The starting design is a nanobody modelled against a largely helical face of the MSMEG_0570 family nitrogen starvation response protein from Synechococcales. All structures and binding outcomes here are computational predictions, not experimental measurements.

Target sequence: MPEVLLELHWPDGEASRFYSPSTIVYEFLKPGQTLTIAELEQRGLAALSEASERVRARYGFACTRTDEEASKLQQRLARYGRTDTVEVREFSHTHHPSSG

Starting nanobody: QVQLVESGGGLVQPGGSLRLSCVASGFTDYNIYIDAMGWFRQAPGKEREGLSRINLLLPDYTSYSDSVKGRFTISRDNAKNTVYLQMNSLKPEDTAVYYCARTTRYIGSGREKTYWGQGTQVTVSS

This is the structural model for those sequences.
Amino acid sequence: MPEVLLELHWPDGEASRFYSPSTIVYEFLKPGQTLTIAELEQRGLAALSEASERVRARYGFACTRTDEEASKLQQRLARYGRTDTVEVREFSHTHHPSSG
Amino acid sequence: QVQLVESGGGLVQPGGSLRLSCVASGFTDYNIYIDAMGWFRQAPGKEREGLSRINLLLPDYTSYSDSVKGRFTISRDNAKNTVYLQMNSLKPEDTAVYYCARTTRYIGSGREKTYWGQGTQVTVSS
């Protein structure tokens, strides 16, 4: 299955990556979309849920990457107010932060 | 202690309607990230067939099998305790035992679990 990498731009100016093992994520999170923290929680977790179901249906086991992503997402969401906003962007290799 | 209880089955004439309910109890929603419910049916001598699924985290996200699309509608109450299946334009081939199922997974658990109800009989007959 094609994997998807999105970039989330948080209210404090930080950016982070959001990984999905399935393109079904685009039904929940679209590049260019602005969401509240509450909406991102709902839609982000639902996206990981459906992506995990796609992996399970194809391979017979639950995806551990969606566990990691769900945990990472929930921890980050706790930093912000529920009505603060996050922008969803397509991940760009030429613009993503790099240590080297 | 988790439980799913279906109700609303019965006898109905072709072209009629029924609304099934599935009441869930004993589930927790703390740290849940997979939470979905669905309806299945099994007719005598046939394998169990998946009909519809609703994502409880985002209830507008629903899906249907081709056999029921356009006739059946899955929905839920606001408290996430009850899921419904509205069945319209019923046909004799819809006769079956209908089962509710719920799939859960909690952040950090590493395991999905699917829970099943006991089923409710639906009979479509003149």

Residues are numbered sequentially along each chain, not by an antibody scheme. In the binder's CDR1, Y33 lies against target L48, T66, D67 and A70, hydrogen bonding to T66 and D67, while I34 rests on target S49. In CDR2, L57, L58 and Y61 cover a mostly nonpolar target patch around I24, F28, L45 and A46, and R53 and N55 engage target E50. In CDR3, R105 and E112 form salt bridges with target D67 and R56 respectively, and I107 meets target A70, S71 and Q74.

Each mutant is built on and compared with the baseline, the best design so far.

## Mutant 1

With I34N/L57I/L58Y, predicted binding is weaker. The original side chains contact target S49 and the patch around F28, L45 and A46, but the mutant cannot be placed reliably. Added polarity or altered shape may be responsible, and the starting design remains the baseline.

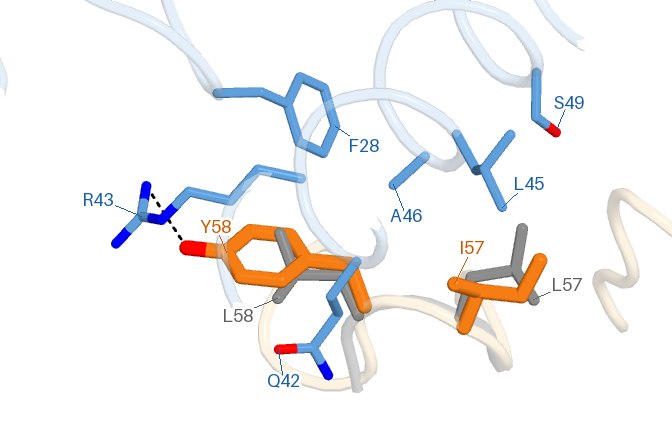
L58Y and L57I near target F28, Q42, L45 and A46, with old side chains gray, new ones orange and target residues blue. Each close-up shows one of several predicted models, with close polar atoms joined by dashes; the text follows the consensus of the predictions, so the two can differ.

## Mutant 2

I34G/L58F improves predicted binding and becomes the baseline. F58 keeps the leucine's contacts with target F28, Q42 and A46 and adds R43, while G34 nearly lets go of target S49. Elsewhere, binder R53 gains a salt bridge to target E53, and binder L57 loses its packing. The aromatic ring plausibly fills its patch better, though neither mutation is tested alone.

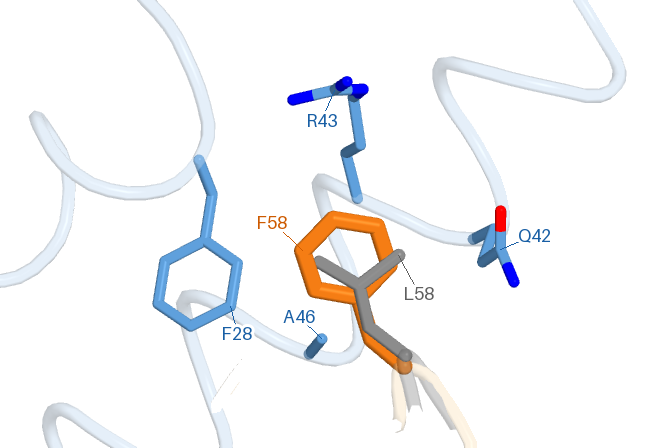
L58F beside target F28, Q42, R43 and A46.

## Mutant 3

Computed binding goes down sharply with Y33T/L57T. No dependable pose emerges, but threonine is probably too short to replace Y33, whose ring spans the target from L45 and S49 to D67 and A70. The change at L57, which holds target Q42 through a backbone hydrogen bond, may also contribute.

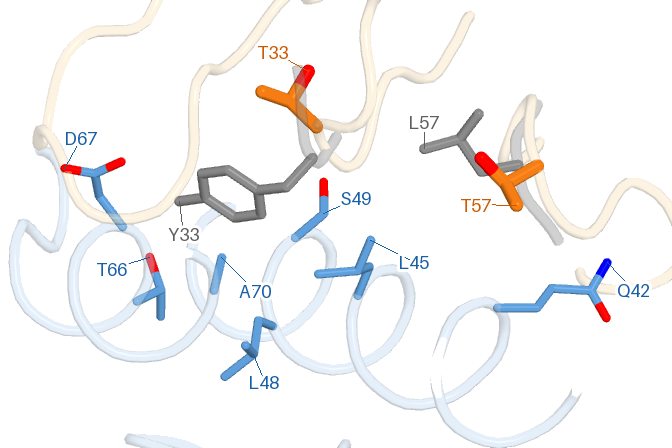
Y33T and L57T laid onto the baseline pose, near target Q42, L48, T66 and D67.

## Mutant 4

For Y33W/L57H/G110H, predicted binding is stronger, and all three mutations carry forward. W33 covers the same target residues as tyrosine without its hydrogen bonds to T66 and D67. H57 preserves the backbone bond to target Q42, while H110 only grazes target D67, where glycine made a backbone bond. A broader ring at 33 may outweigh the lost bonds, but the gain belongs to the set.

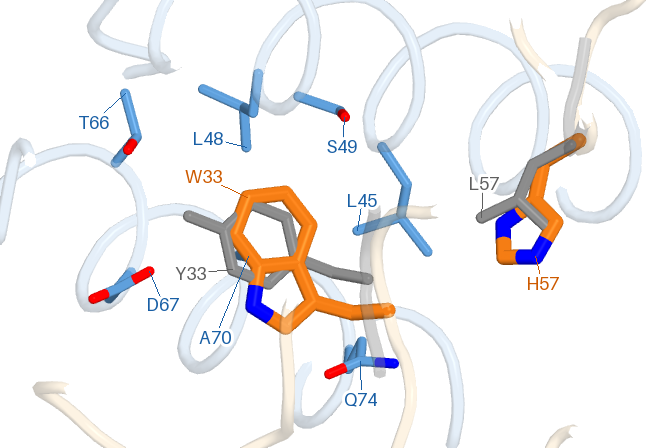
Y33W and L57H with target L45, L48, S49, T66, D67 and A70.

## Mutant 5

E112S alone greatly reduces predicted binding. The glutamate forms a salt bridge with target R56, which the short, neutral serine scarcely reaches. This suggests that the charge pair is an important anchor, and E112 stays.

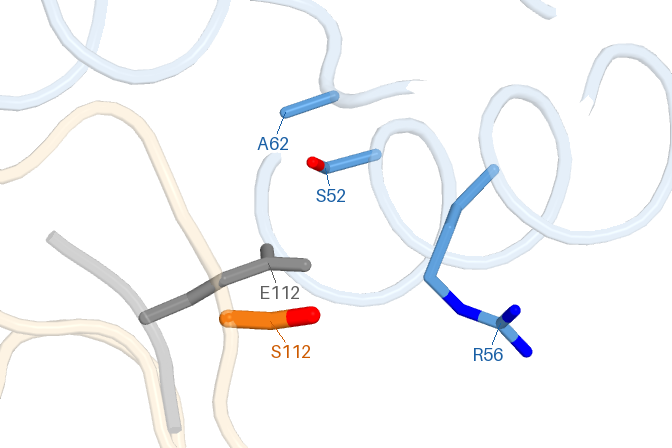
E112S near target S52, R56 and A62.

## Mutant 6

Predicted binding is much weaker for H57Y/F58Y/T114D. In the baseline, H57 and F58 sit by target Q42 and T114 brushes target R56; the mutant's placement is uncertain. Tyrosine at 58 also features in mutant 1, so its hydroxyl may suit the target's F28 and A46 patch poorly, although other mutations confound both cases.

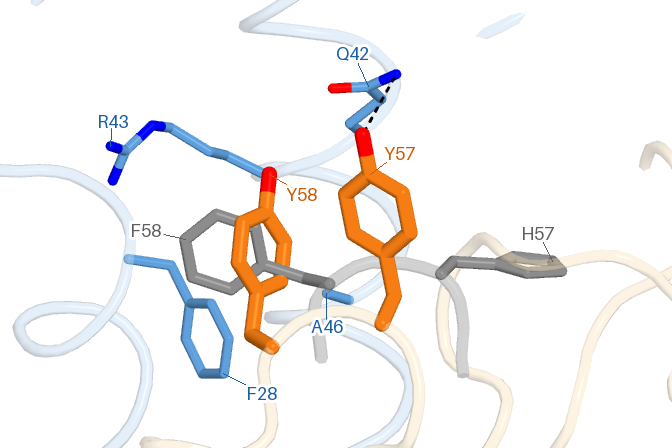
F58Y and H57Y beside target F28, Q42, R43 and A46.

## Mutant 7

W33Y/F58L restores two starting residues, and computed binding goes down steeply. Both mutations shrink side chains that pack broadly, around target L48 and F28 respectively. Lost surface coverage is a reasonable inference, but there is no trustworthy pose to confirm it.

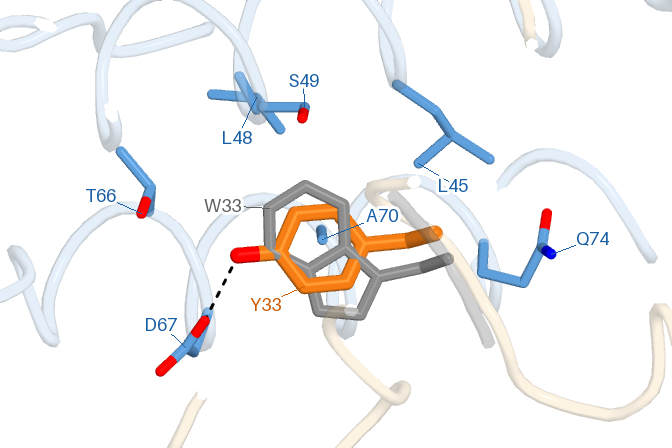
W33Y among target L45, L48, S49, T66, D67 and A70.

## Mutant 8

T104W makes predicted binding much stronger and joins the baseline. Neither threonine nor tryptophan touches the target consistently here, so direct contacts do not explain the gain. Binder R105 trades its contacts with target S49 for a salt bridge to D67, and binder R53 picks up a hydrogen bond to S49. The tryptophan may act indirectly by shaping CDR3.

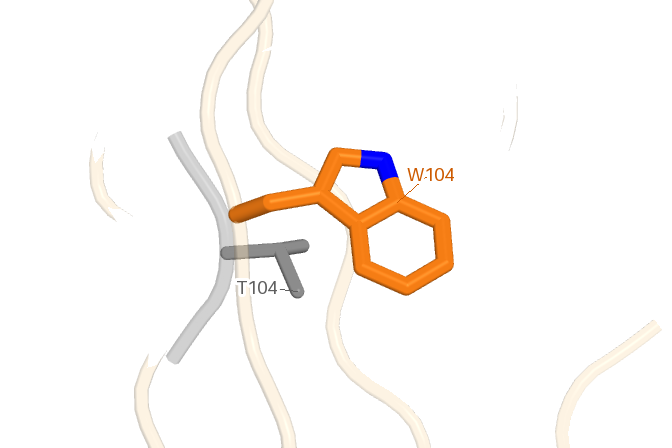
T104W, with no target residue close enough to draw.

## Mutant 9

With I107Y/R111G, predicted binding is reduced. Y107 extends the isoleucine's contact with target Q74 to L45 and A70, and G111 makes a backbone hydrogen bond to target D67 where arginine had no lasting contact. These additions do not account for the decline; glycine may make the loop too flexible.

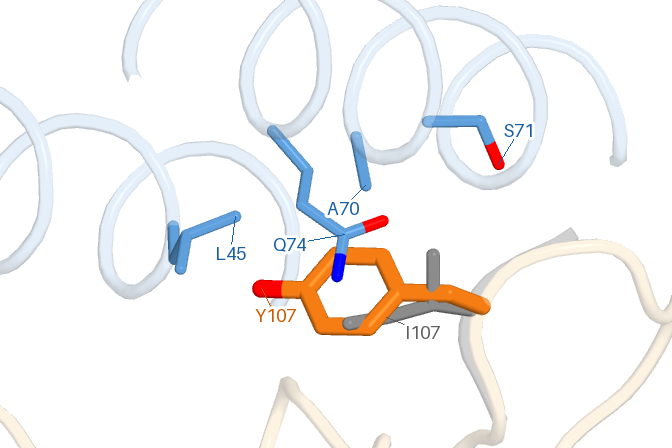
I107Y against target L45, A70, S71 and Q74.

## Mutant 10

W33Y/H57L/H110G leaves predicted binding far weaker. Y33 regains hydrogen bonds to target T66 and D67, and L57 keeps the backbone bond to Q42. H110, which in this baseline rests on target T64 and hydrogen bonds to D67, gives way to a glycine with only a backbone bond to D67. Undoing mutant 4 thus supports keeping its mutations together alongside W104.

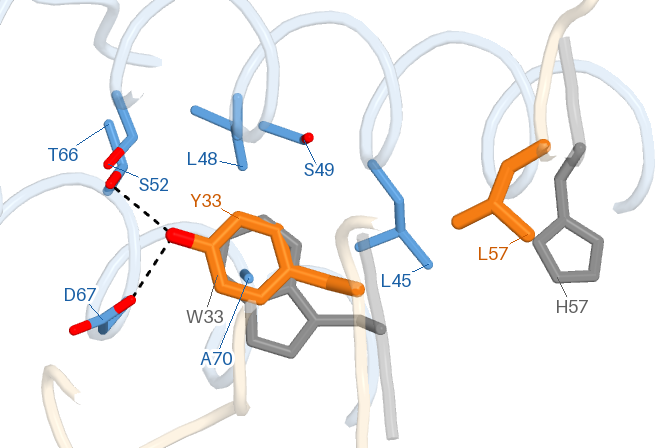
W33Y and H57L with target L45, L48, S49, T66 and D67.

## Mutant 11

Computed binding goes down markedly for R105F/E112S. F105 settles against target S49 and S52, but the salt bridges to target D67 and R56 both disappear. Removing nearby like charges apparently does not compensate. Since E112S is costly alone, the effect of R105F remains unresolved.

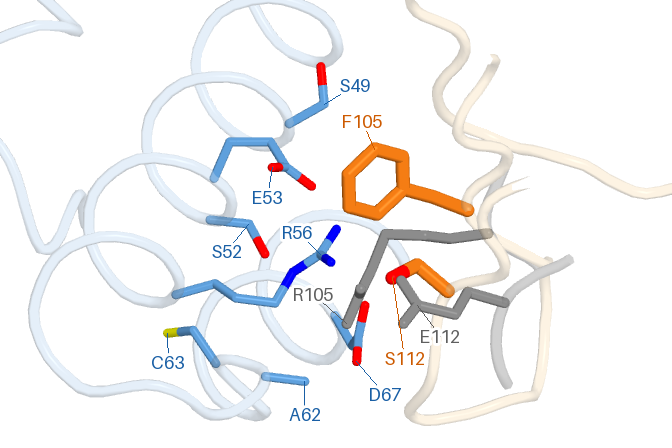
R105F and E112S near target S49, S52, E53, R56 and D67.

## Mutant 12

N55S/H57F/H110G greatly reduces predicted binding. Baseline N55 touches target A46, H57 has its backbone bond to Q42, and H110 engages T64 and D67. The smaller residues at 55 and 110 may give up useful contact, but without a reliable pose the cause stays open.

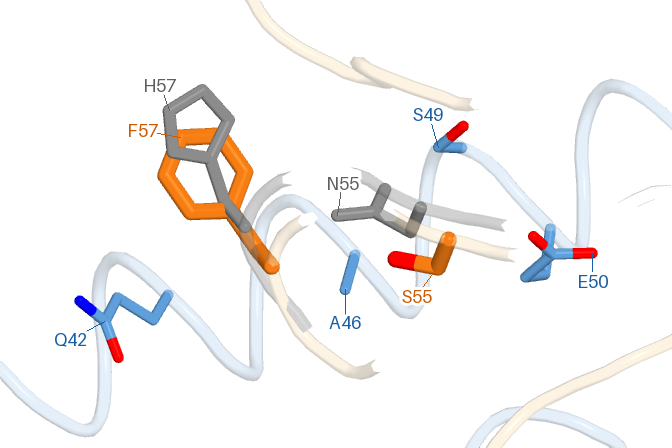
H57F and N55S near target Q42, A46, S49 and E50.

## Mutant 13

For Y61K/I107Y, predicted binding is much weaker. Y61 normally covers target I24, E27, F28 and E50, and I107 meets Q74. The mutant has no convincing placement. Lysine might complement the nearby acids, but it probably cannot replace a flat ring against I24 and F28, and I107Y may share the cost.

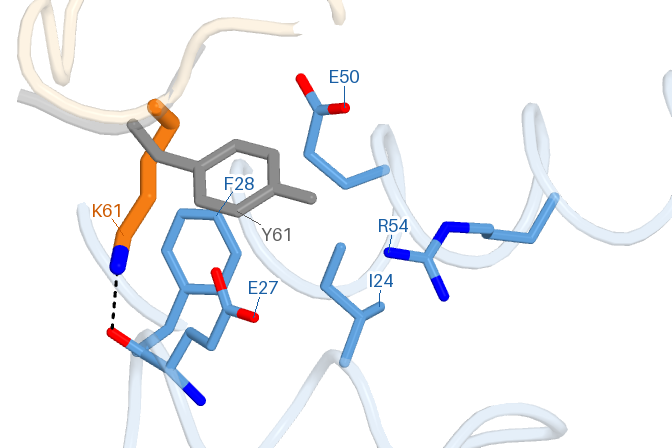
Y61K beside target I24, E27, F28, E50 and R54.

## Mutant 14

G34T reduces predicted binding. Threonine packs against and hydrogen bonds to target S49, which glycine hardly contacts. Binder W33 and R105 also gain hydrogen bonds, while binder N55 loses target A46. The contacts offer no clear explanation, though glycine may permit a more favorable CDR1 backbone shape.

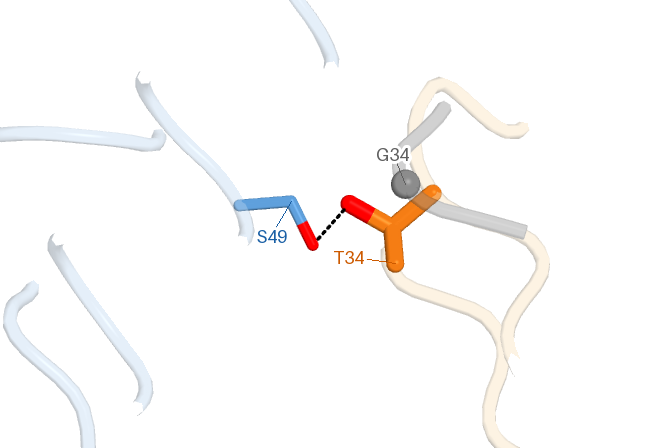
G34T next to target S49.

## Mutant 15

With N55R/I107Q/S109H, computed binding goes down substantially. N55 and I107 originally lie against target A46 and Q74, and S109 skims D67. A long arginine could crowd the surface near A46, but the mutant's pose is too uncertain to single out any mutation.

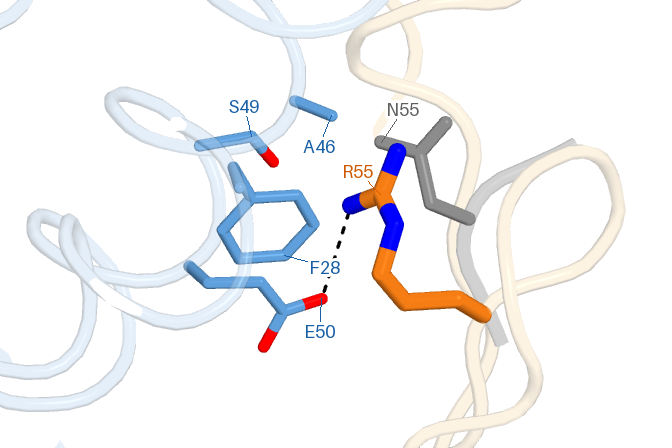
N55R near target F28, A46, S49 and E50.

## Mutant 16

Predicted binding is far weaker after R53Y. The arginine hydrogen bonds to target S49, lies along E50 and E53, and forms a salt bridge with E50. Although the tyrosine cannot be placed with confidence, losing a positive charge beside these acids is a likely cause.

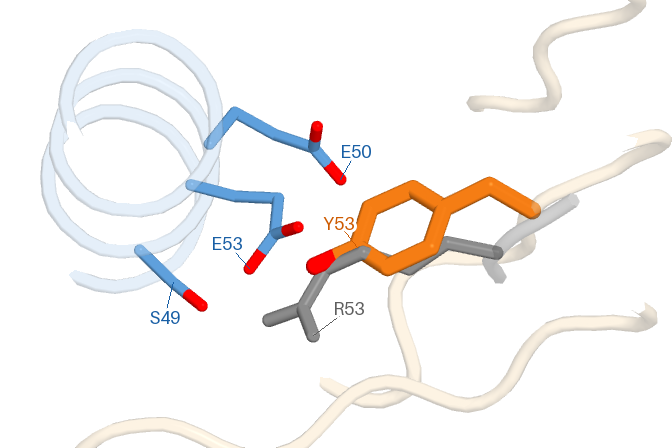
R53Y beside target S49, E50 and E53.

## Mutant 17

G34M/H110R sharply reduces predicted binding. M34 adds packing against target S49, while R110 keeps target T64 and exchanges the hydrogen bond to D67 for packing there and a salt bridge to E68. As in mutant 14, a side chain at 34 may be unwelcome, but the two effects cannot be separated.

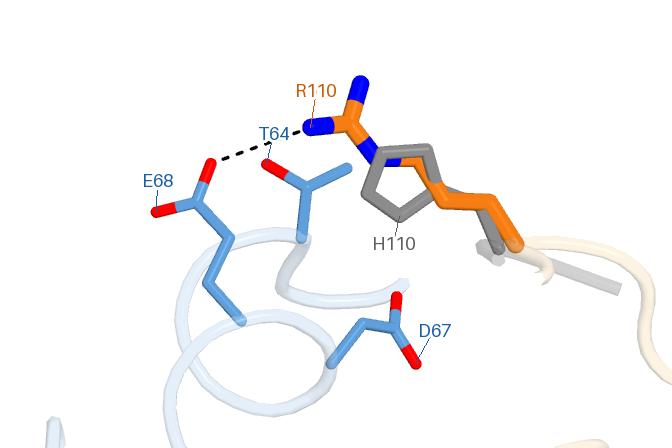
H110R with target T64, D67 and E68.

## Mutant 18

F58I/Y61N/G108A gives much weaker predicted binding. It removes both rings that contact target F28 and adds a methyl group where G108 lightly meets target S71. No reliable pose results, so lost aromatic packing is a plausible but unconfirmed explanation.

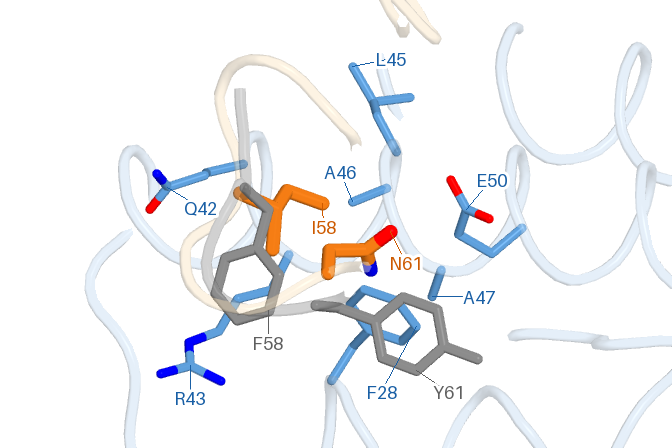
F58I and Y61N laid onto the baseline pose, near target F28, Q42, R43, A46 and E50.

## The resulting design

The best design is mutant 8, which carries Y33W/I34G/L57H/L58F/T104W/G110H relative to the start. Its predicted binding is much stronger than the starting design's, and its interface is modelled with confidence.

Final nanobody: QVQLVESGGGLVQPGGSLRLSCVASGFTDYNIWGDAMGWFRQAPGKEREGLSRINLHFPDYTSYSDSVKGRFTISRDNAKNTVYLQMNSLKPEDTAVYYCARTWRYIGSHREKTYWGQGTQVTVSS

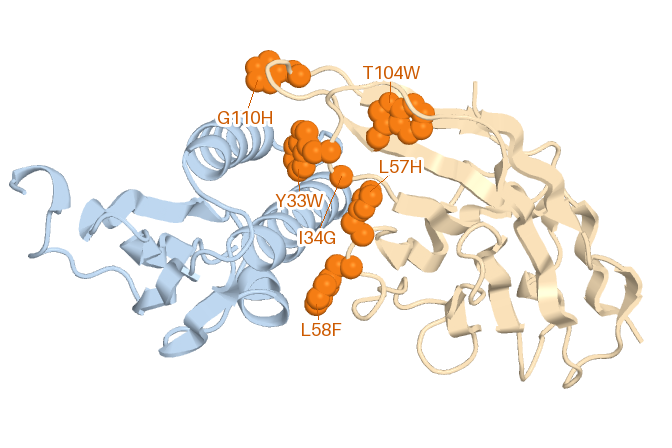
The whole final complex, with the target pale blue, the binder pale orange and side chains that differ from the start as orange spheres.

The predictions favor a binder with aromatic side chains on two target surfaces: W33 on the patch formed by L45, L48, S49, T66, D67 and A70, and F58 with Y61 around target F28. These preferences come from combined mutations, so each ring's share is uncertain. Single mutations give firmer support to a positive R53 facing target E50 and a negative E112 facing target R56. Binder R105 and H110 supply polar partners for target D67, while H57 holds target Q42 through a backbone bond that leucine also makes.

Positions with little direct contact matter too, with the predictions preferring glycine at 34 and tryptophan at 104 to threonine at either. They argue against shrinking the aromatic residues, neutralizing R53 or E112, and adding a side chain at 34 merely to gain contacts, since extra packing and hydrogen bonds repeatedly accompany weaker computed binding on this target.